# Fitting a minibinder to a putative quinol monooxygenase

How does a small helical protein cover a surface that is greasy in some places and charged in others? This site on a putative quinol monooxygenase from Maridesulfovibrio sp. mixes hydrophobic side chains with acids, bases and strand backbone, and any polar group that loses its water needs another partner.

Target sequence: MTARIKAKSGCVDELRARLEKSVGGCAGQEGLLIYYLHQDKDDPALFMVYGHFSSEASYRMHMDSELLRKTYDDIVGLVESLPEVKFWTMLEKTGV

Starting binder: SERRRAVEAAAEAIREIIAAYREARRRGASPGELRAIYEAARDVFTEIQNQLPGSEPELKELLSEEQLREFVDIAGQQ

All structures and outcomes here come from computation, not experiment. Each trial edits the running best, initially the starting binder.

## Lysine in place of Glu56

Glu56, in the binder's helix 3, rests against target Glu84. With lysine there, is predicted binding tightened or loosened?

Loosened greatly, by the look of it. No reliable pose emerges, so contacts cannot explain why lysine fails in this setting.

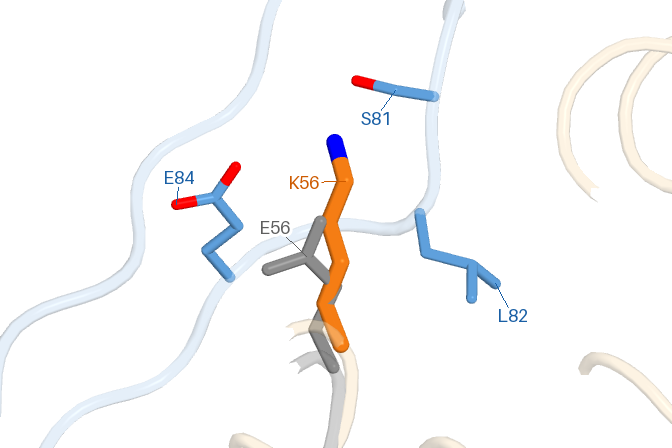
Lysine in place of Glu56, overlaid on the earlier pose near target Leu82 and Glu84, with the old side chain gray, the new orange and target residues blue. Here and below, any dashes link polar atoms that lie close in one sampled model; only those that persist from model to model count as bonds in the text.

## Asparagine in place of Glu56

What's the verdict on neutral asparagine at the same spot beside target Glu84?

Predicted binding is about unchanged. Asn56 still touches target Glu84 and adds a hydrogen bond to the backbone of Leu82, without evident benefit. The starting design stays.

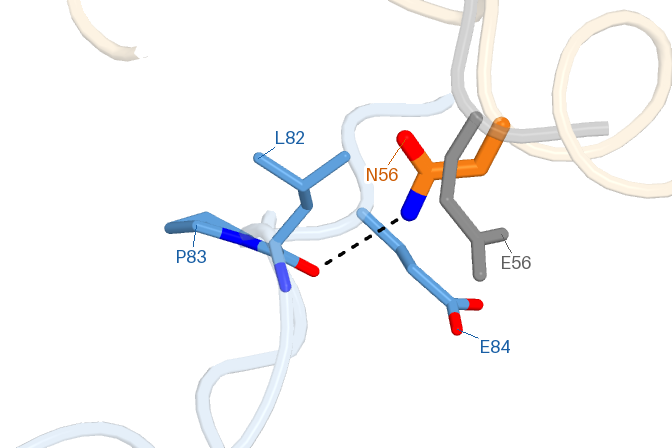
Asparagine in place of Glu56, with target Leu82, Pro83 and Glu84.

## Methionine in place of Gln49

Gln49, in binder helix 2, lies against target Tyr72 and Pro83. Is binding gained or reduced with methionine?

Gained, the prediction says, and this becomes the running best. Met49 keeps both partners, while binder Thr46 now also meets Tyr72. A flexible, nonpolar side chain probably suits these two rings better than an amide does.

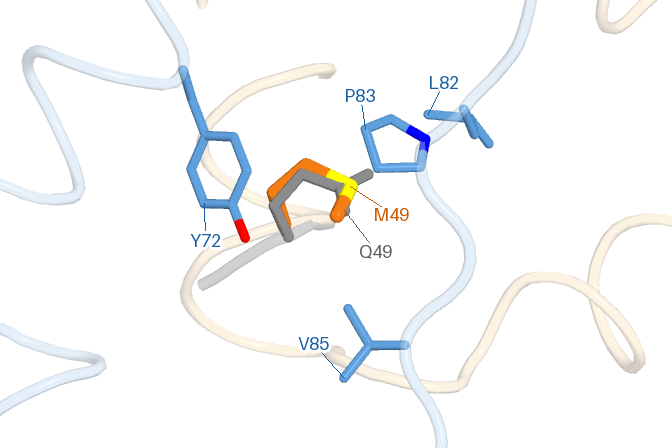
Methionine in place of Gln49, with target Tyr72, Leu82 and Pro83.

## Isoleucine in place of Gly54

Gly54, in a binder loop, only grazes target Val85 and Phe87. Does isoleucine tighten or loosen binding?

Loosens it, as modelled. Ile54 finds no lasting partner, and binder Thr46 leaves target Tyr72. A branched hydrophobic residue may fit this loop poorly.

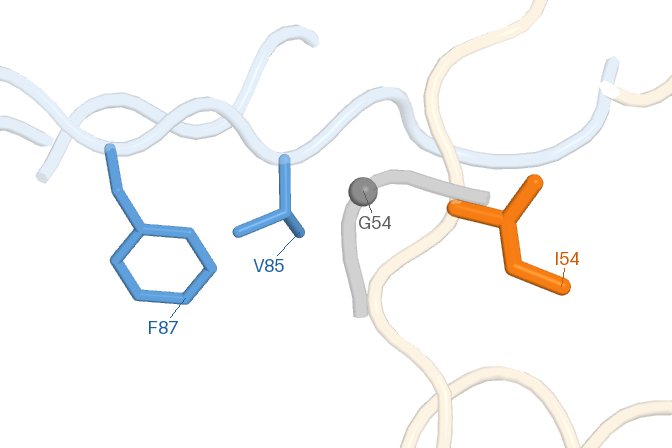
Isoleucine in place of Gly54, with target Val85 and Phe87.

## Glutamate in place of Asp73

The binder's Asp73, in helix 4, forms a salt bridge with target Lys8. What's the verdict on the longer acid?

Neutral: expected binding hardly moves, and aspartate stays. Glutamate makes the same bridge, suggesting that either length serves.

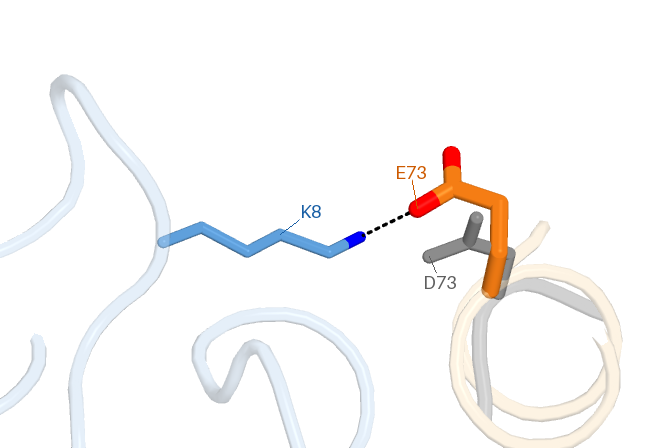
Glutamate in place of binder Asp73, with target Lys8.

## Lysine in place of Gly76

Gly76, in binder helix 4, brushes target Val76 and Gly77. Is binding gained or reduced with lysine?

Sharply reduced in the prediction, which finds no dependable pose. Perhaps the helix passes too close to the target to admit a long side chain.

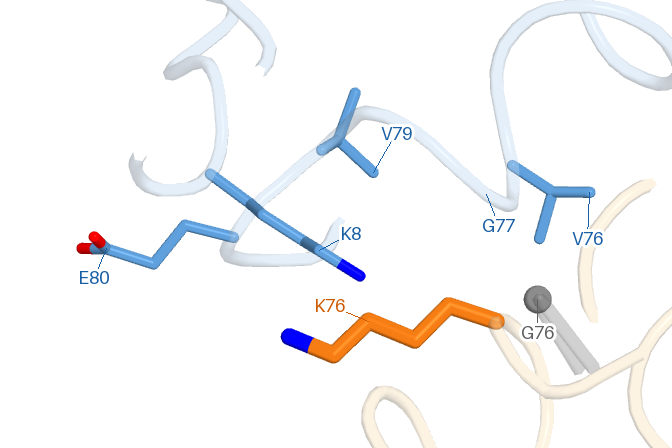
Lysine in place of Gly76, with target Lys8, Val76 and Gly77.

## Isoleucine in place of Thr46, valine in place of Asn50, glutamate in place of Gly54

In binder helix 2, Thr46 touches target Tyr72 and Asn50 touches target Arg69, while the loop's Gly54 skims target Val85 and Phe87. With all three edits, is binding tightened or loosened?

Tightened, by the look of the model, and all three are carried forward. Ile46 meets target Arg69 and Asp73, and Val50 meets Arg69 and Tyr72. Glu54 lies against target Lys86 and Phe87, hydrogen-bonds to the backbone of Phe87, and pairs backbone to backbone with Val85. Binder Glu47 also gains a salt bridge to target Arg69. This trial alone cannot divide the credit.

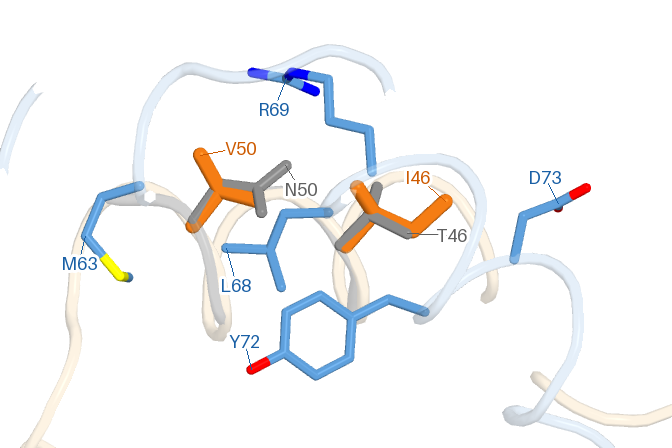
Valine in place of Asn50 and isoleucine in place of Thr46, with target Arg69, Tyr72 and Asp73.

## Leucine in place of Phe45, lysine in place of Glu54, tryptophan in place of Leu68

Phe45, in binder helix 2, nestles among target Tyr72, Val76, Val79, Leu82 and Pro83. Glu54 holds target Val85 through Phe87, and Leu68, in helix 4, grazes target Leu82. What's the verdict on this combination?

Unfavourable, with far weaker predicted binding and no trustworthy pose. Removing the aromatic ring may leave the hydrophobic patch underfilled, but either other edit could contribute.

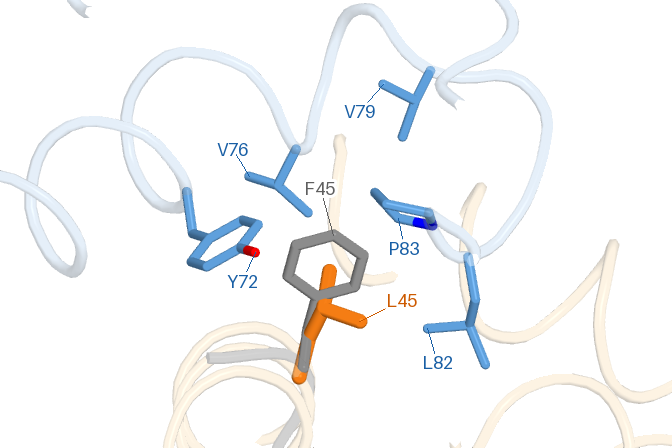
Leucine in place of Phe45, overlaid on the earlier pose with target Tyr72, Val76 and Leu82.

## Valine in place of Ala75

Ala75, in binder helix 4, just reaches target Val76. Is binding gained or reduced with valine?

Much reduced, as computed. Val75 does press on Val76, but binder Val72 loses target Leu82, and binder Glu56 sits near the like charge of target Glu84. The added bulk may shift the binder, so that one new contact costs others.

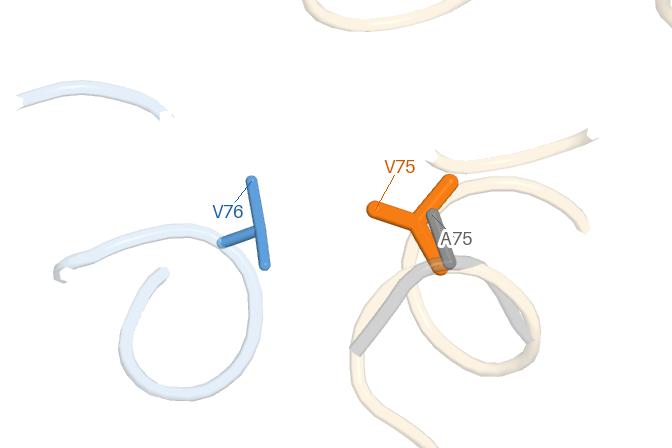
Valine in place of Ala75, with target Val76.

## Lysine in place of Glu54

The binder loop's Glu54 touches target Lys86 and hydrogen-bonds to Val85 and Phe87. With lysine as the only edit, is binding tightened or loosened?

Loosened, according to the prediction. Lys54 touches Phe87 but makes neither hydrogen bond, and binder Lys60 loses its salt bridge to target Glu84. A positive charge is plausibly unwelcome beside Lys86.

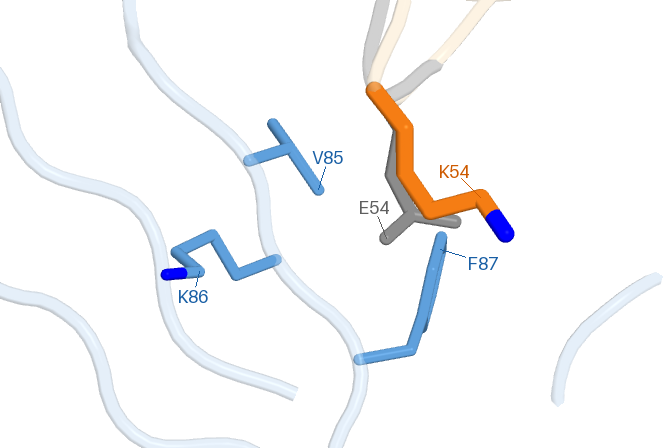
Lysine in place of Glu54, with target Val85, Lys86 and Phe87.

## Methionine in place of Arg42, arginine in place of Glu56, threonine in place of Leu59

Arg42, in binder helix 2, forms a salt bridge with target Asp73 and leans on Val76. In helix 3, Glu56 touches target Pro83 and Glu84, and Leu59 skims target Leu82. What's the verdict on these edits?

Unfavourable: modelled binding is far weaker. Met42 keeps both neighbours but cannot form the bridge, Arg56 touches Glu84, and Thr59 has no stable contact. Binder Ile46 and Glu47 both lose target Arg69. The missing salt bridges are a likely cause, though no edit is isolated.

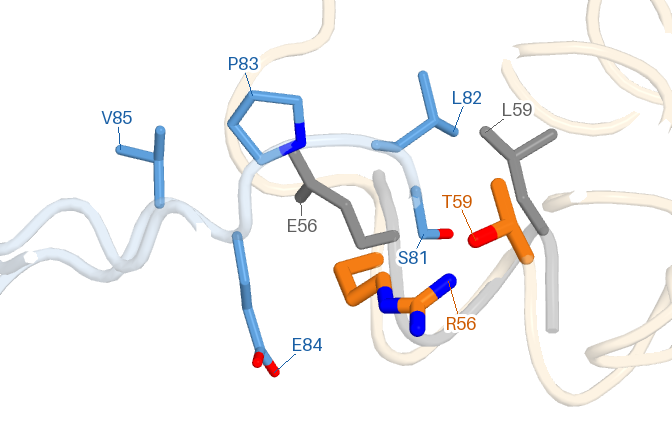
Arginine in place of Glu56 and threonine in place of Leu59, with target Leu82, Pro83 and Glu84.

## Isoleucine in place of Glu54

Binder Glu54 still lies along target Val85, Lys86 and Phe87. Is binding gained or reduced with uncharged isoleucine?

Reduced, in the model. Ile54 merely brushes target Leu82, and binder Ile46 and Lys60 lose target Arg69 and Glu84, respectively. Since isoleucine and lysine both fall short, glutamate probably contributes something of its own, through hydrogen bonding or its charge near Lys86.

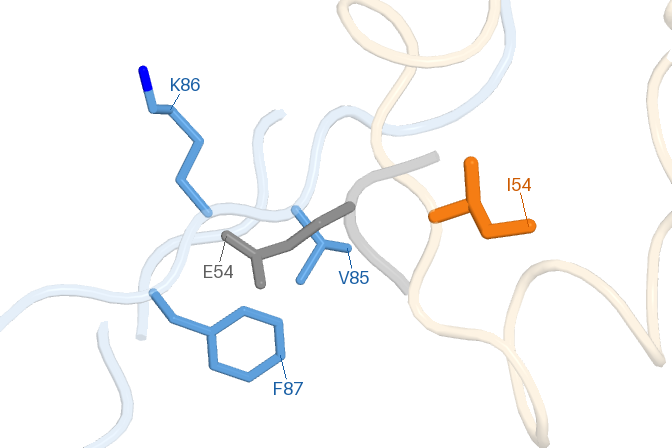
Isoleucine in place of Glu54, with target Val85, Lys86 and Phe87.

## Lysine in place of Glu56, alongside Glu54

Binder Glu56 touches target Pro83 and Glu84 in a running best that now carries Ile46, Met49, Val50 and Glu54. With lysine here, is binding tightened or loosened?

Tightened, by the look of the prediction, and the edit is kept. Lys56 hydrogen-bonds to the backbone of target Leu82 and rests against Leu82 and Glu84. Binder Pro53 gains target Val85, although Val50 loses target Tyr72 and Lys60 its bridge to Glu84.

A base may suit the neighbourhood of Glu84 better than an acid does. Yet the same edit fares very badly in the starting design, so the benefit seems to depend on the intervening edits, which perhaps steady the pose.

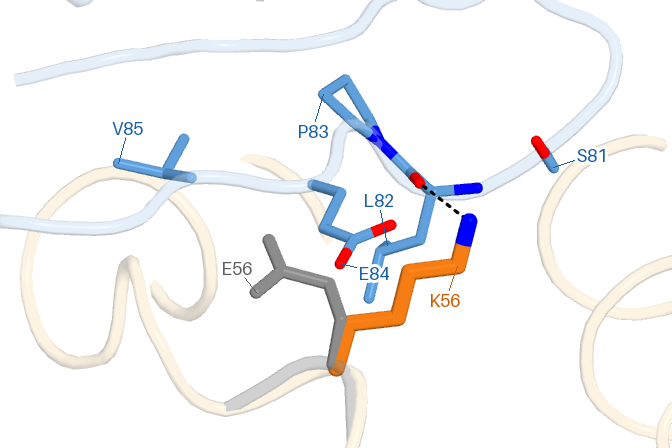
Lysine in place of Glu56, with target Leu82, Pro83 and Glu84.

## Valine in place of Glu54, serine in place of Leu59 and of Asp73

The binder's Glu54 engages target Lys86 and Phe87, its Leu59 grazes target Leu82, and its Asp73 pairs with target Lys8. What's the verdict on changing all three?

Unfavourable, with much weaker binding expected. Val54 makes only a backbone hydrogen bond to target Val85, neither serine holds a contact, and binder Lys56 loses Leu82. Removing both acids probably hurts, but the effects cannot be separated.

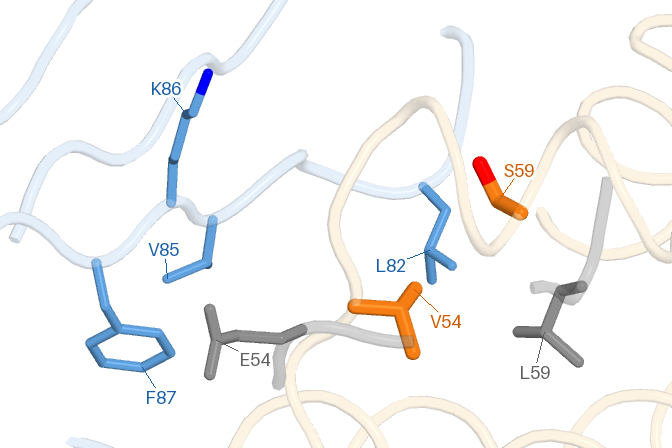
Valine in place of Glu54 and serine in place of Leu59, with target Leu82, Val85 and Phe87.

## Leucine in place of Val50

Val50, in binder helix 2, touches target Arg69. Is binding gained or reduced with the larger leucine?

Neither; predicted binding is about the same, and valine stays. Leu50 reaches target Leu68 and Tyr72 as well as Arg69, so wider contact need not mean a better design.

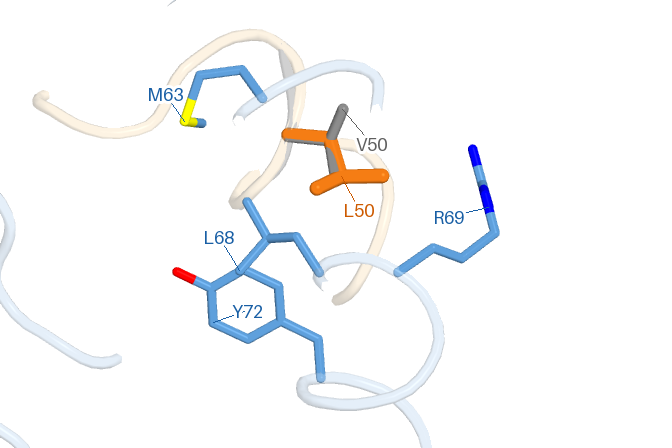
Leucine in place of Val50, with target Leu68, Arg69 and Tyr72.

## Leucine in place of Pro53

Pro53, in the binder loop, sits against target Met63, Val85 and Phe87. Does leucine tighten or loosen binding?

Loosens it severely, as computed, leaving no convincing pose. Both residues are nonpolar, so proline's compact shape or its restraint on the backbone may be what matters.

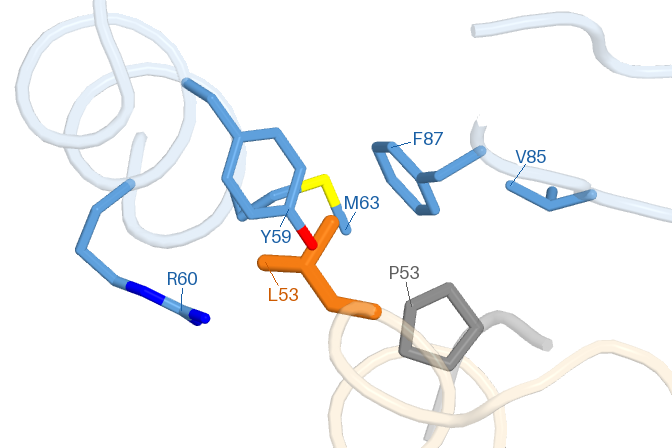
Leucine in place of Pro53, overlaid on the earlier pose with target Met63, Val85 and Phe87.

## Tryptophan in place of Met49, arginine in place of Leu59, lysine in place of Arg69

Binder Met49 lies against target Tyr72, Leu82 and Pro83. Leu59 skims target Leu82, and the binder's own Arg69, in helix 4, brushes target Glu80. What's the verdict on this set?

Unfavourable: predicted binding falls steeply, with no reliable pose. Tryptophan may be too bulky, or arginine too polar for its surroundings, but the trial cannot tell us which edit is responsible.

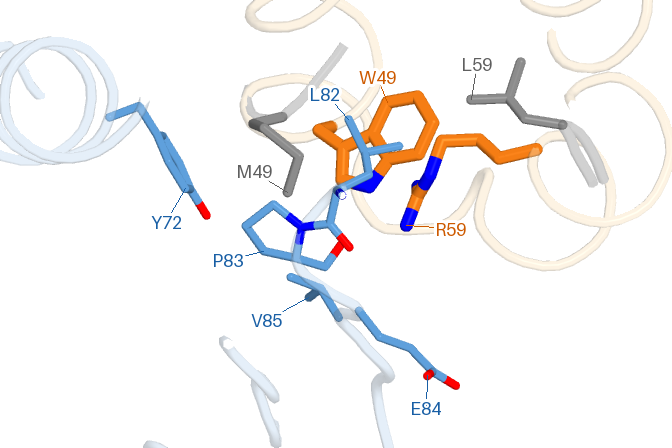
Tryptophan in place of Met49 and arginine in place of Leu59, overlaid on the earlier pose with target Tyr72, Leu82 and Pro83.

## What this target wants from a binder

The best design overall carries Ile46, Met49, Val50, Glu54 and Lys56. It is predicted to bind far better than the start, with a confidently modelled interface.

Final binder: SERRRAVEAAAEAIREIIAAYREARRRGASPGELRAIYEAARDVFIEIMVQLPESKPELKELLSEEQLREFVDIAGQQ

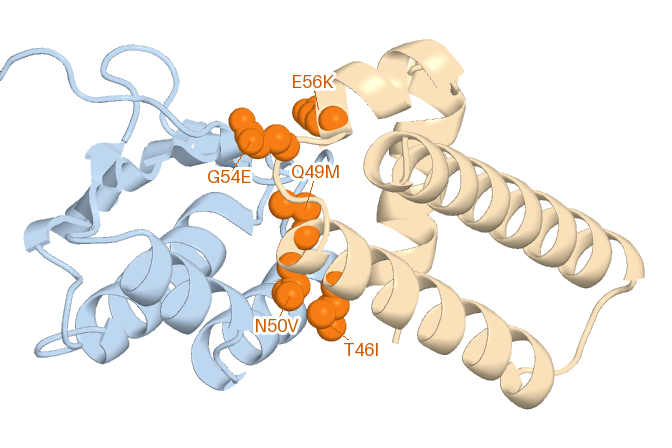
The final complex, with the target pale blue, the binder pale orange and side chains that differ from the start as orange spheres.

The predictions favour a nonpolar centre, with binder Phe45, Met49 and Val72 covering the patch formed by target Tyr72, Val76, Val79, Leu82 and Pro83. Beside it lie binder Ile46 and either valine or leucine at 50. In the binder loop, they favour proline at 53, against target Met63, Val85 and Phe87, and glutamate at 54, beside target Lys86 and bonded to the backbone of Phe87.

Around that centre, the favoured design matches charges: binder Arg42 with target Asp73, binder Glu47 with target Arg69, and either acid at binder position 73 with target Lys8. Lysine at 56, next to target Leu82 and Glu84, is favoured only with the other retained edits present.

The predictions argue against valine at binder position 75 or lysine at 76, where small residues seem to fit best, against leucine at 53, and against lysine or isoleucine at 54. Replacing Phe45 or Arg42, or enlarging Met49, also looks risky, though those edits appear only in combinations.